# Nanobody substitutions at a surface of ribosomal protein L10e/L16

The nanobody covered a patch of ribosomal protein L10e/L16 (CS clade) formed by a loop and adjoining strand near the N terminus, a charged stretch later in the chain, and the C-terminal tail. Every structure and every effect on binding described here was computed by a predictive model, and none was measured.

Target: MPRRIKFRKAHKSMGFNETICPNTRQLAFGLYGIRAMEHCRIPARTLEAARRTLRRTIKKSAMLWIRVTPNVPVTSKPAEVRMGKGKGSLDYWAAPIRPGQVLFEMDRCSRNDVLAALHSIQSKMPIKLGFLEWS

Starting nanobody: QVQLQESGGGVVGPGGSLRLACAFSGRIPSDSIIAWFRQTPGEERDFVAAIDLRDNLTSYGDFVEGRFTITRDNAKNTVNLQMNFLKPEDTADYYCAARVKRRGRPADDYWGQGTQVTVSS

In silico complex, binder last:
């Protein structure tokens, strides 16, 4: 039965948490981020292509962080399994993604630079992307 | 340990100006980011402006529309927010924050206690 009313009240009375500042932990490294708006698994090659596009789009002095790791192996149908285990062979690695999850963070670049970079990678990504600011 | 102290808040009429200052105590790494945020009771916090101490690159929230300027004063160890053409919707608590980078780890964020800005007709 605990309601979230206490949580909203505590958030509303930010002066109540005079020992803790306003905080959301979505962005951990930079001022700006690009987040997923949908669920999917993104292949490592797709993430790398997006990273390269971001790196090329933003200033070379800008910082770029990748917040996701393609750590889920994806197998194909056995094309020819010489070792005979009945399992498919490794095809590629993928990152499991949930809505709201931060994919990239950036710093030492302008807000407009990040928005332009988001637009440039949107066509490479299988899901809709969203913009974040530090807040 | 970084401590931040805001000052310069107050009451001003529409169209007026205020200059907020964020003073630092302690050591601030040269790659830190100093930012201003604001919050109206019952609403989420808004990003106002930021300055990267490494290269003085500045960033502003959309609602600023050229009215505010963030600057750094190395001699005084402060970061200032000049707010011009103030509107009643700029009324809020203004917070200074520092994002201190850590190698290979999430940043440490430090926050001031805030200073109230009230724009009343």
């Amino acid at each position: 039965m605990p309601r979230r009313i206490k949580f909203r009240k505590a958030h509303k009375s930010m002066g109540f948490n005079e020992t803790i500042c306003p905080n959301t932990r979505q962005l951990a490294f930079g001022l700006y981020g690009i987040r997923a708006m949908e669920h999917c698994r993104i292949p490592a090659r797709t993430l790398e292509a997006a990273r390269r596009t971001l790196r090329r789009t933003i200033k070379k002095s800008a910082m770029l962080w990748i917040r996701v790791t393609p750590n889920v192996p994806v197998t194909s149908k056995p094309a020819e399994v010489r070792m005979g285990k009945g399992k498919g062979s490794l095809d590629y690695w993928a990152a499991p993604i949930r809505p709201g999850q931060v994919l990239f963070e950036m710093d030492r670049c302008s807000r407009n630079d990040v928005l332009a970079a988001l637009h440039s990678i949107q066509s490479k990504m299988p899901i809709k992307l969203g913009f974040l600011e530090w807040s | 340990q970084v401590q931040l102290q805001e000052s310069g808040g107050g009451v001003v009429g529409p169209g007026g100006s205020l200059r907020l200052a964020c003073a630092f105590s302690g050591r601030i790494p040269s790659d830190s980011i100093i930012a201003w945020f604001r919050q109206t009771p019952g609403e989420e916090r808004d990003f106002v402006a930021a300055i990267d101490l490494r290269d003085n690159l500045t960033s502003y929230g959309d609602f600023v529309e050229g009215r505010f300027t963030i600057t750094r004063d190395n001699a005084k160890n402060t970061v200032n927010l000049q707010m011009n053409f103030l509107k009643p919707e700029d009324t809020a608590d203004y917070y200074c924050a520092a994002r201190v980078k850590r190698r290979g780890r999430p940043a440490d964020d430090y926050w001031g206690q805030g200073t109230q800005v009230t724009v009343s007709s």

Residues are numbered sequentially along each chain, without an antibody numbering scheme. Each variant was built from and compared with the best design so far, called the template. All substitutions were in the nanobody.

## CDR2 and CDR3 contacts

Leu57→Ile weakened the modelled interaction. In CDR2, the leucine had rested against target Arg108 and Cys109, whereas the variant could not be placed reliably. Moving the branch point closer to the backbone may have spoiled the fit in this setting.

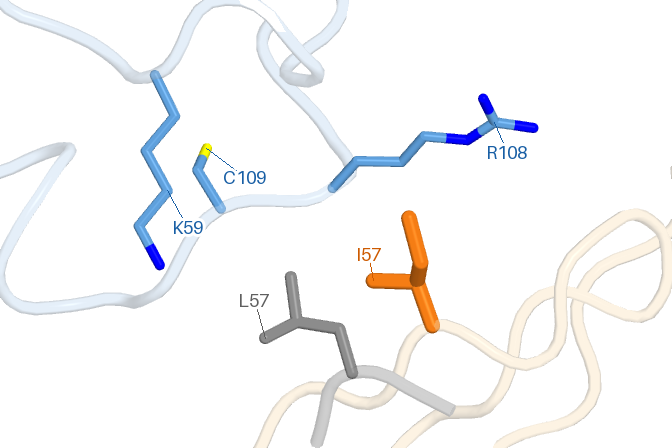
Leu57→Ile near target Arg108 and Cys109, with the old side chain gray, the new one orange and target residues blue. Here and below, any dashes link polar atoms that lie close in one sampled model; the description keeps to bonds found in a majority of the models.

Arg99→Asn/Arg105→Tyr, both in CDR3, was predicted to destabilize the complex greatly. Arg99 had hydrogen-bonded to the backbone of target Leu27 and Gly30 and lain against target Trp134, while Arg105 only grazed target Phe29. No dependable arrangement emerged. Asparagine's short reach was a plausible cause, but the two effects could not be separated.

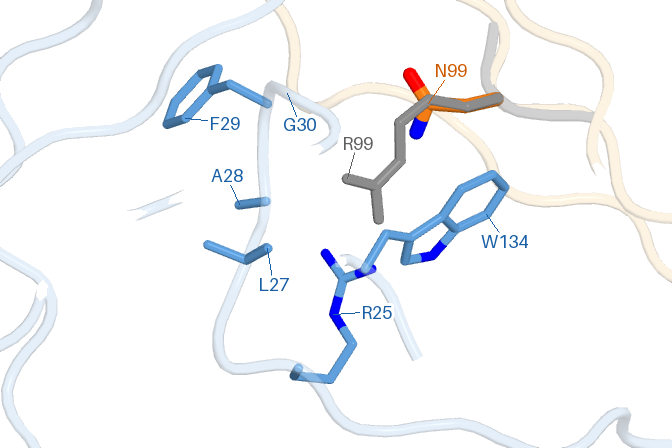
Arg99→Asn with target Leu27, Gly30 and Trp134.

With Asp52→Ser, the nanobody was less likely to bind, by the model. This CDR2 aspartate had formed a salt bridge with target Arg108 while sitting near the like charge of target Asp107. Serine removed the basis of both attraction and repulsion, and the binding geometry became uncertain, suggesting that the salt bridge mattered more.

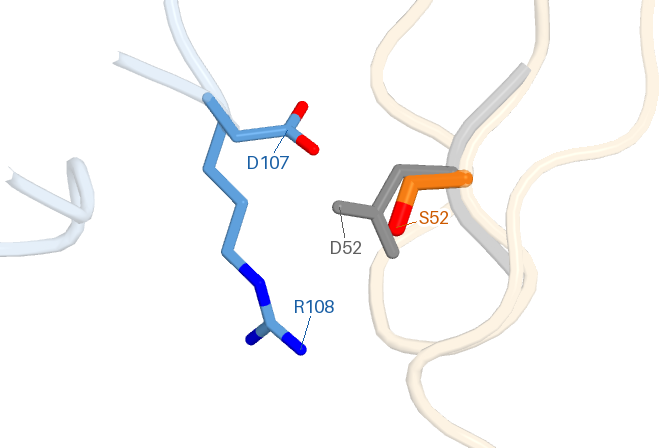
Asp52→Ser beside target Asp107 and Arg108.

Ala107→Leu made the modelled interface deteriorate sharply. The CDR3 alanine had shared a backbone-to-backbone hydrogen bond with target Ala28. Leucine has the same backbone groups, so its bulk may have obstructed that close approach, although the model gave no trustworthy structure to check.

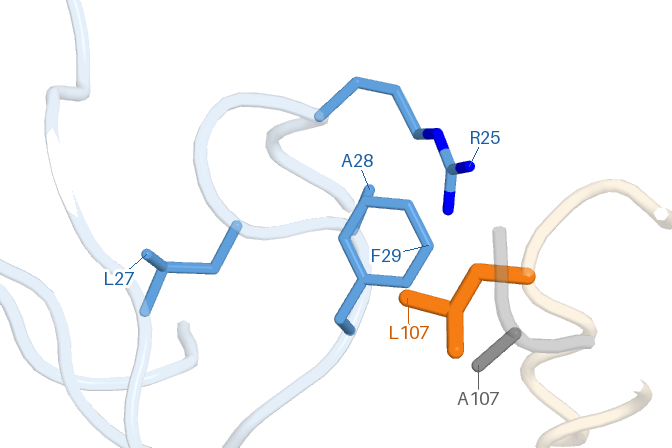
Ala107→Leu near target Ala28 and Phe29.

Asp109→Trp left the modelled interaction much weaker, with no settled position for the nanobody. In CDR3, Asp109 had paired with target Arg25 and touched target Trp134. A large neutral ring cannot form that salt bridge and may also have crowded the site.

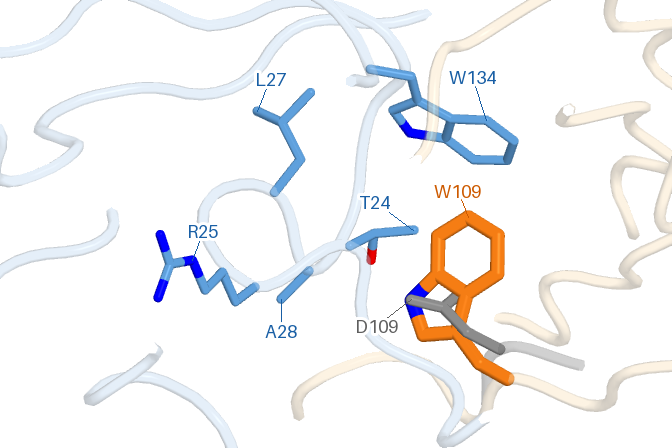
Asp109→Trp with target Arg25 and Trp134.

For Leu57→Met/Lys101→Gly, the model predicted a far less stable complex and could not fix its geometry. Methionine altered the side chain facing target Arg108 and Cys109. Glycine removed the salt bridge from Lys101 to target Asp107 and probably loosened CDR3. Either could have been responsible, and the starting sequence remained the template.

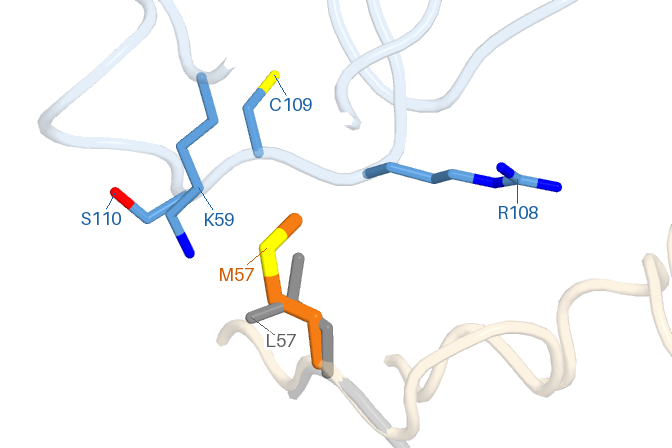
Leu57→Met near target Arg108 and Cys109.

## Around target Asp107, Arg108 and Trp134

Ile33→Leu/Leu57→Ile improved the modelled interface and became the template. In CDR1, Ile33 had only brushed target Leu31 and Asp107, whereas Leu33 sat against Asp107. Ile57 kept just a light contact with target Arg108. The nanobody also shifted: framework Phe47 met target Leu31, Arg45 lost its hydrogen bond to the backbone of target Ser135, and Trp111 left target Cys21. Because Ile57 alone had been unfavorable, the gain presumably depended on Leu33, by itself or through the combination.

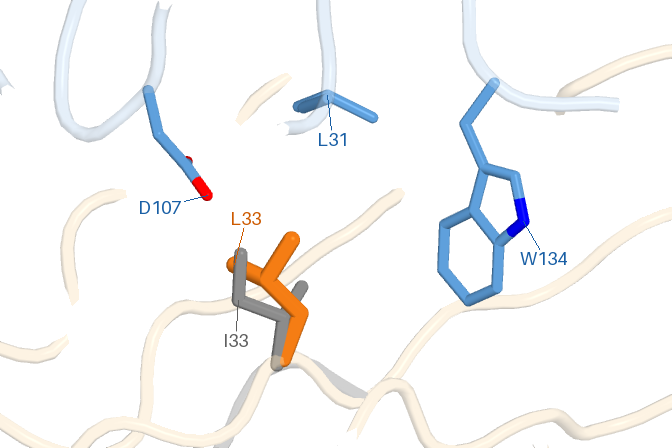
Ile33→Leu with target Leu31, Asp107 and Trp134.

Arg99→Phe made binding far less likely, by the model, and yielded no reliable placement. A phenyl ring could in principle lie against target Trp134, as the arginine had, but it cannot donate hydrogen bonds to the backbone of target Leu27 and Gly30. Hydrophobic contact alone appeared insufficient here.

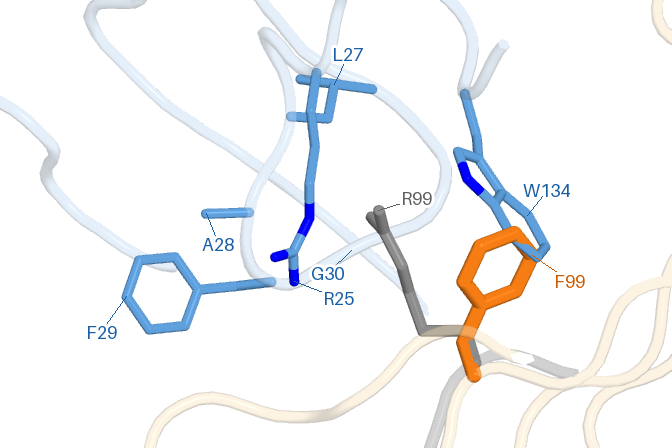
Arg99→Phe near target Leu27, Gly30 and Trp134.

Under Leu33→Asn/Asp109→Tyr, the modelled interface deteriorated severely and its structure became unclear. Asparagine put a polar amide where leucine had met target Asp107, and tyrosine put a bulky ring where aspartate had met target Trp134. The result resembled that of tryptophan at position 109, but could not be assigned to one substitution.

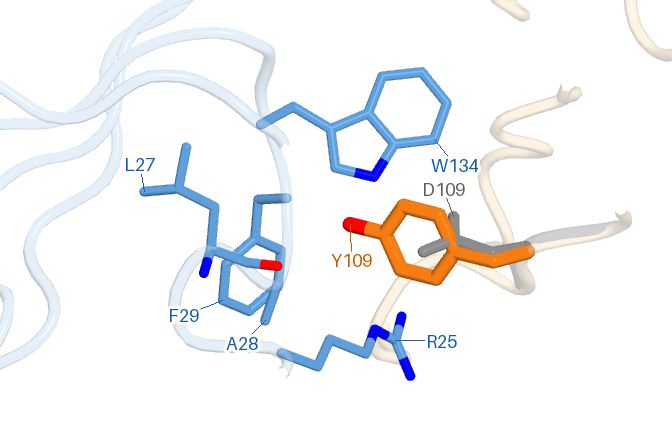
Asp109→Tyr with target Arg25 and Trp134.

Arg99→Lys was predicted to destabilize the complex strongly, despite retaining the positive charge. The model found no convincing arrangement. Lysine ends in a single amino group, so it probably could not replace the broad, flat guanidinium of a residue that had reached both target Leu27 and Gly30 while contacting Trp134.

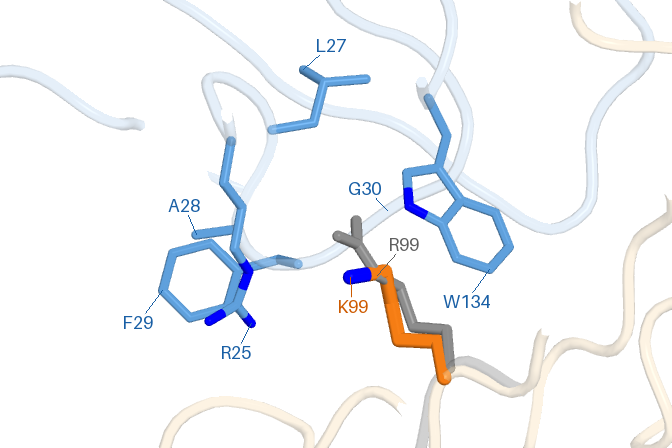
Arg99→Lys with target Leu27, Gly30 and Trp134.

The modelled interaction grew stronger with Asp52→Glu, which was carried forward. Glutamate kept the salt bridge to target Arg108, added side-chain packing against it, and no longer lay close to target Asp107. The extra methylene apparently preserved the attraction that serine had lost while easing the repulsion. Elsewhere, Leu33 gained contact with target Trp134, and Ile57 settled against Arg108.

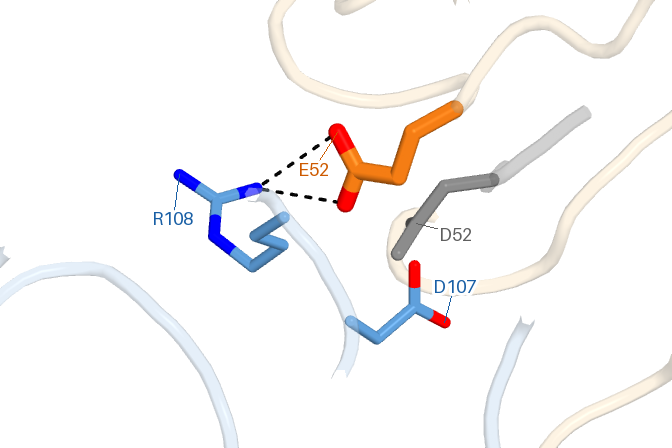
Asp52→Glu beside target Asp107 and Arg108.

## Along target Leu27 to Tyr32 and the tail

Arg99→Pro lowered the modelled likelihood of binding. The nanobody took up a different orientation, in which Pro99 touched target Met63 and Trp65 instead of Leu27, Gly30 and Trp134. Proline offers no hydrogen-bond donor and constrains the loop, and the new hydrophobic contacts apparently did not compensate.

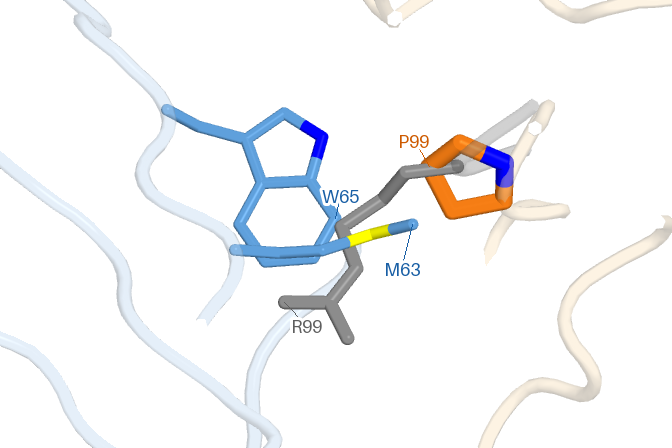
Arg99→Pro with target Met63 and Trp65.

Ser59→Ala was predicted to stabilize the complex and entered the template. This CDR2 serine had hydrogen-bonded to target Tyr32, whereas alanine made only faint contact with target Leu31 and Tyr32. The contacts did not explain the gain, though the hydrogen bond may not have repaid the cost of removing water from the hydroxyl.

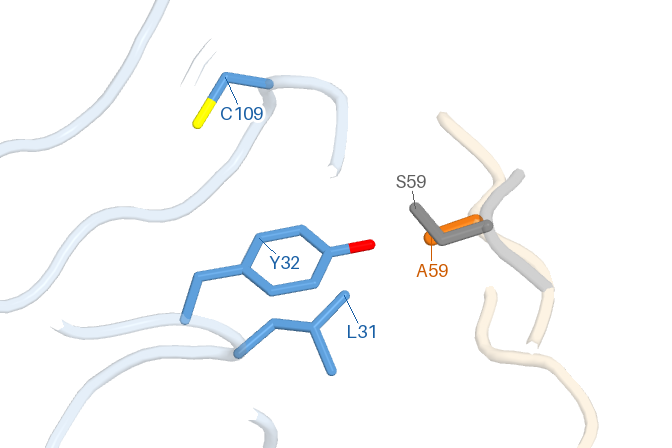
Ser59→Ala near target Leu31 and Tyr32.

Leu33→Thr/Pro106→Met produced a much weaker modelled interaction and no credible placement. Leu33 had contacted target Trp134, and Pro106 in CDR3 had nestled against target Ala28 and Phe29. Threonine is shorter and more polar than leucine, and methionine is more flexible than proline, so either or both may have loosened the fit.

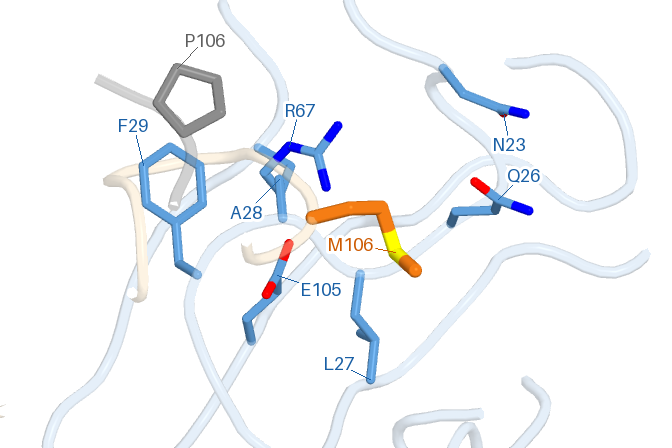
Pro106→Met near target Ala28 and Phe29.

After Arg99→Trp, the modelled interface was far poorer, and the nanobody's position was uncertain. Tryptophan has a flat ring and one donor, but probably lacked the reach and geometry to bond with target Leu27 and Gly30 while fitting beside Trp134, as arginine had.

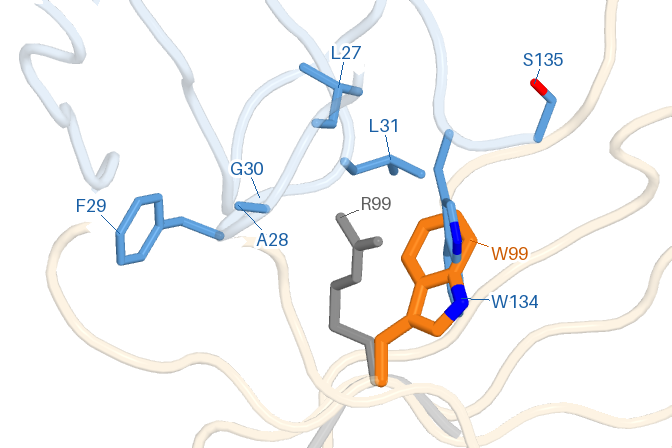
Arg99→Trp with target Leu27, Gly30 and Trp134.

Pro106→Leu made the nanobody much less likely to bind, by the model. Leucine still touched target Ala28 and Phe29, and in the shifted complex Arg99 even gained packing against target Leu27. These contacts did not account for the loss. Proline's ring may have held CDR3 in a suitable shape, which would also be consistent with the methionine variant.

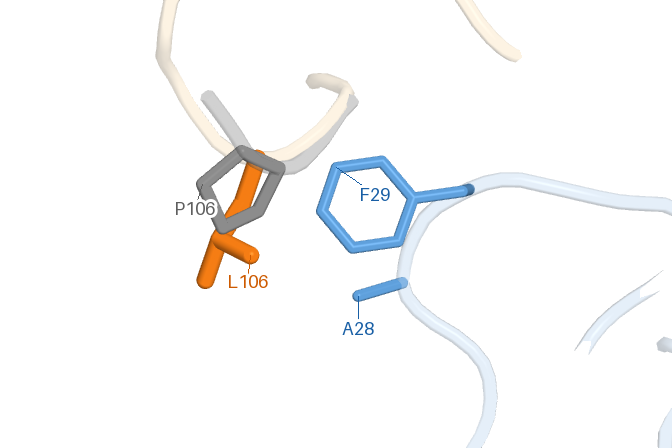
Pro106→Leu beside target Ala28 and Phe29.

Asp109→Leu greatly weakened the modelled interaction, leaving no well-defined complex. In this template, Asp109 contacted target Trp134 without its original salt bridge to target Arg25, so losing that pair could not be the explanation. Together with the tryptophan and tyrosine variants, the result suggested a need for a small polar or acidic side chain, perhaps to support the loop.

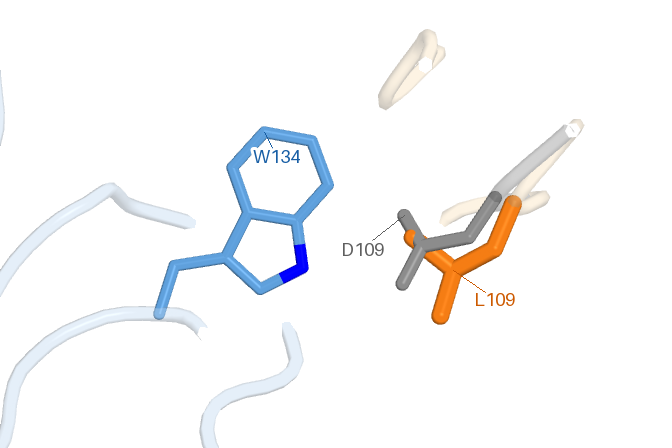
Asp109→Leu next to target Trp134.

## The whole interface

The best design carried Ile33→Leu/Asp52→Glu/Leu57→Ile/Ser59→Ala. Its modelled interaction was much stronger than that of the starting nanobody, and its interface was predicted with confidence.

Final nanobody: QVQLQESGGGVVGPGGSLRLACAFSGRIPSDSLIAWFRQTPGEERDFVAAIELRDNITAYGDFVEGRFTITRDNAKNTVNLQMNFLKPEDTADYYCAARVKRRGRPADDYWGQGTQVTVSS

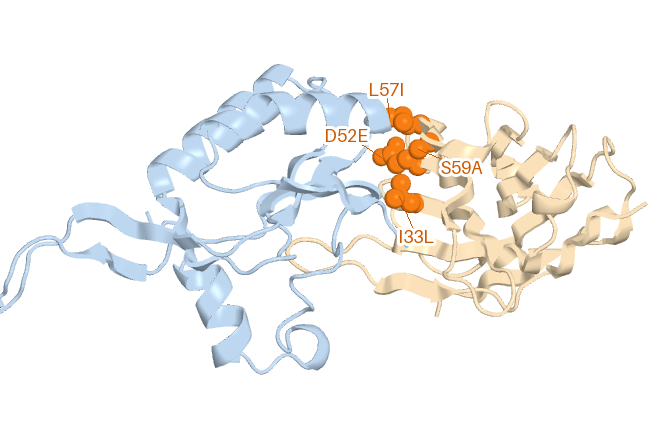
The final complex, with the target pale blue, the nanobody pale orange and the side chains that differ from the start as orange spheres.

The predictions favored a binder that gripped the target's Leu27–Gly30 loop through CDR3. That meant arginine at position 99 for backbone hydrogen bonds, proline at 106 against target Ala28 and Phe29, and a small alanine at 107. Target Trp134 was surrounded by nanobody Leu33, Ala35, Phe37, Ala97, Arg99 and Asp109, although Ala35, Phe37 and Ala97 were never varied.

At target Arg108, the model preferred an acid at position 52, with glutamate better than aspartate. Isoleucine at 57 was part of a gain only when introduced with Leu33, and alanine was preferred to serine at 59. Further salt bridges, none tested in isolation, joined nanobody Asp55, Asp62, Lys101 and Arg102 to target Arg108, Arg111, Asp107 and Glu18, respectively.

The predictions argued against replacing Arg99, even with lysine, exchanging Pro106 for a flexible side chain, removing the charge at position 52, or adding hydrophobic bulk at positions 107 and 109.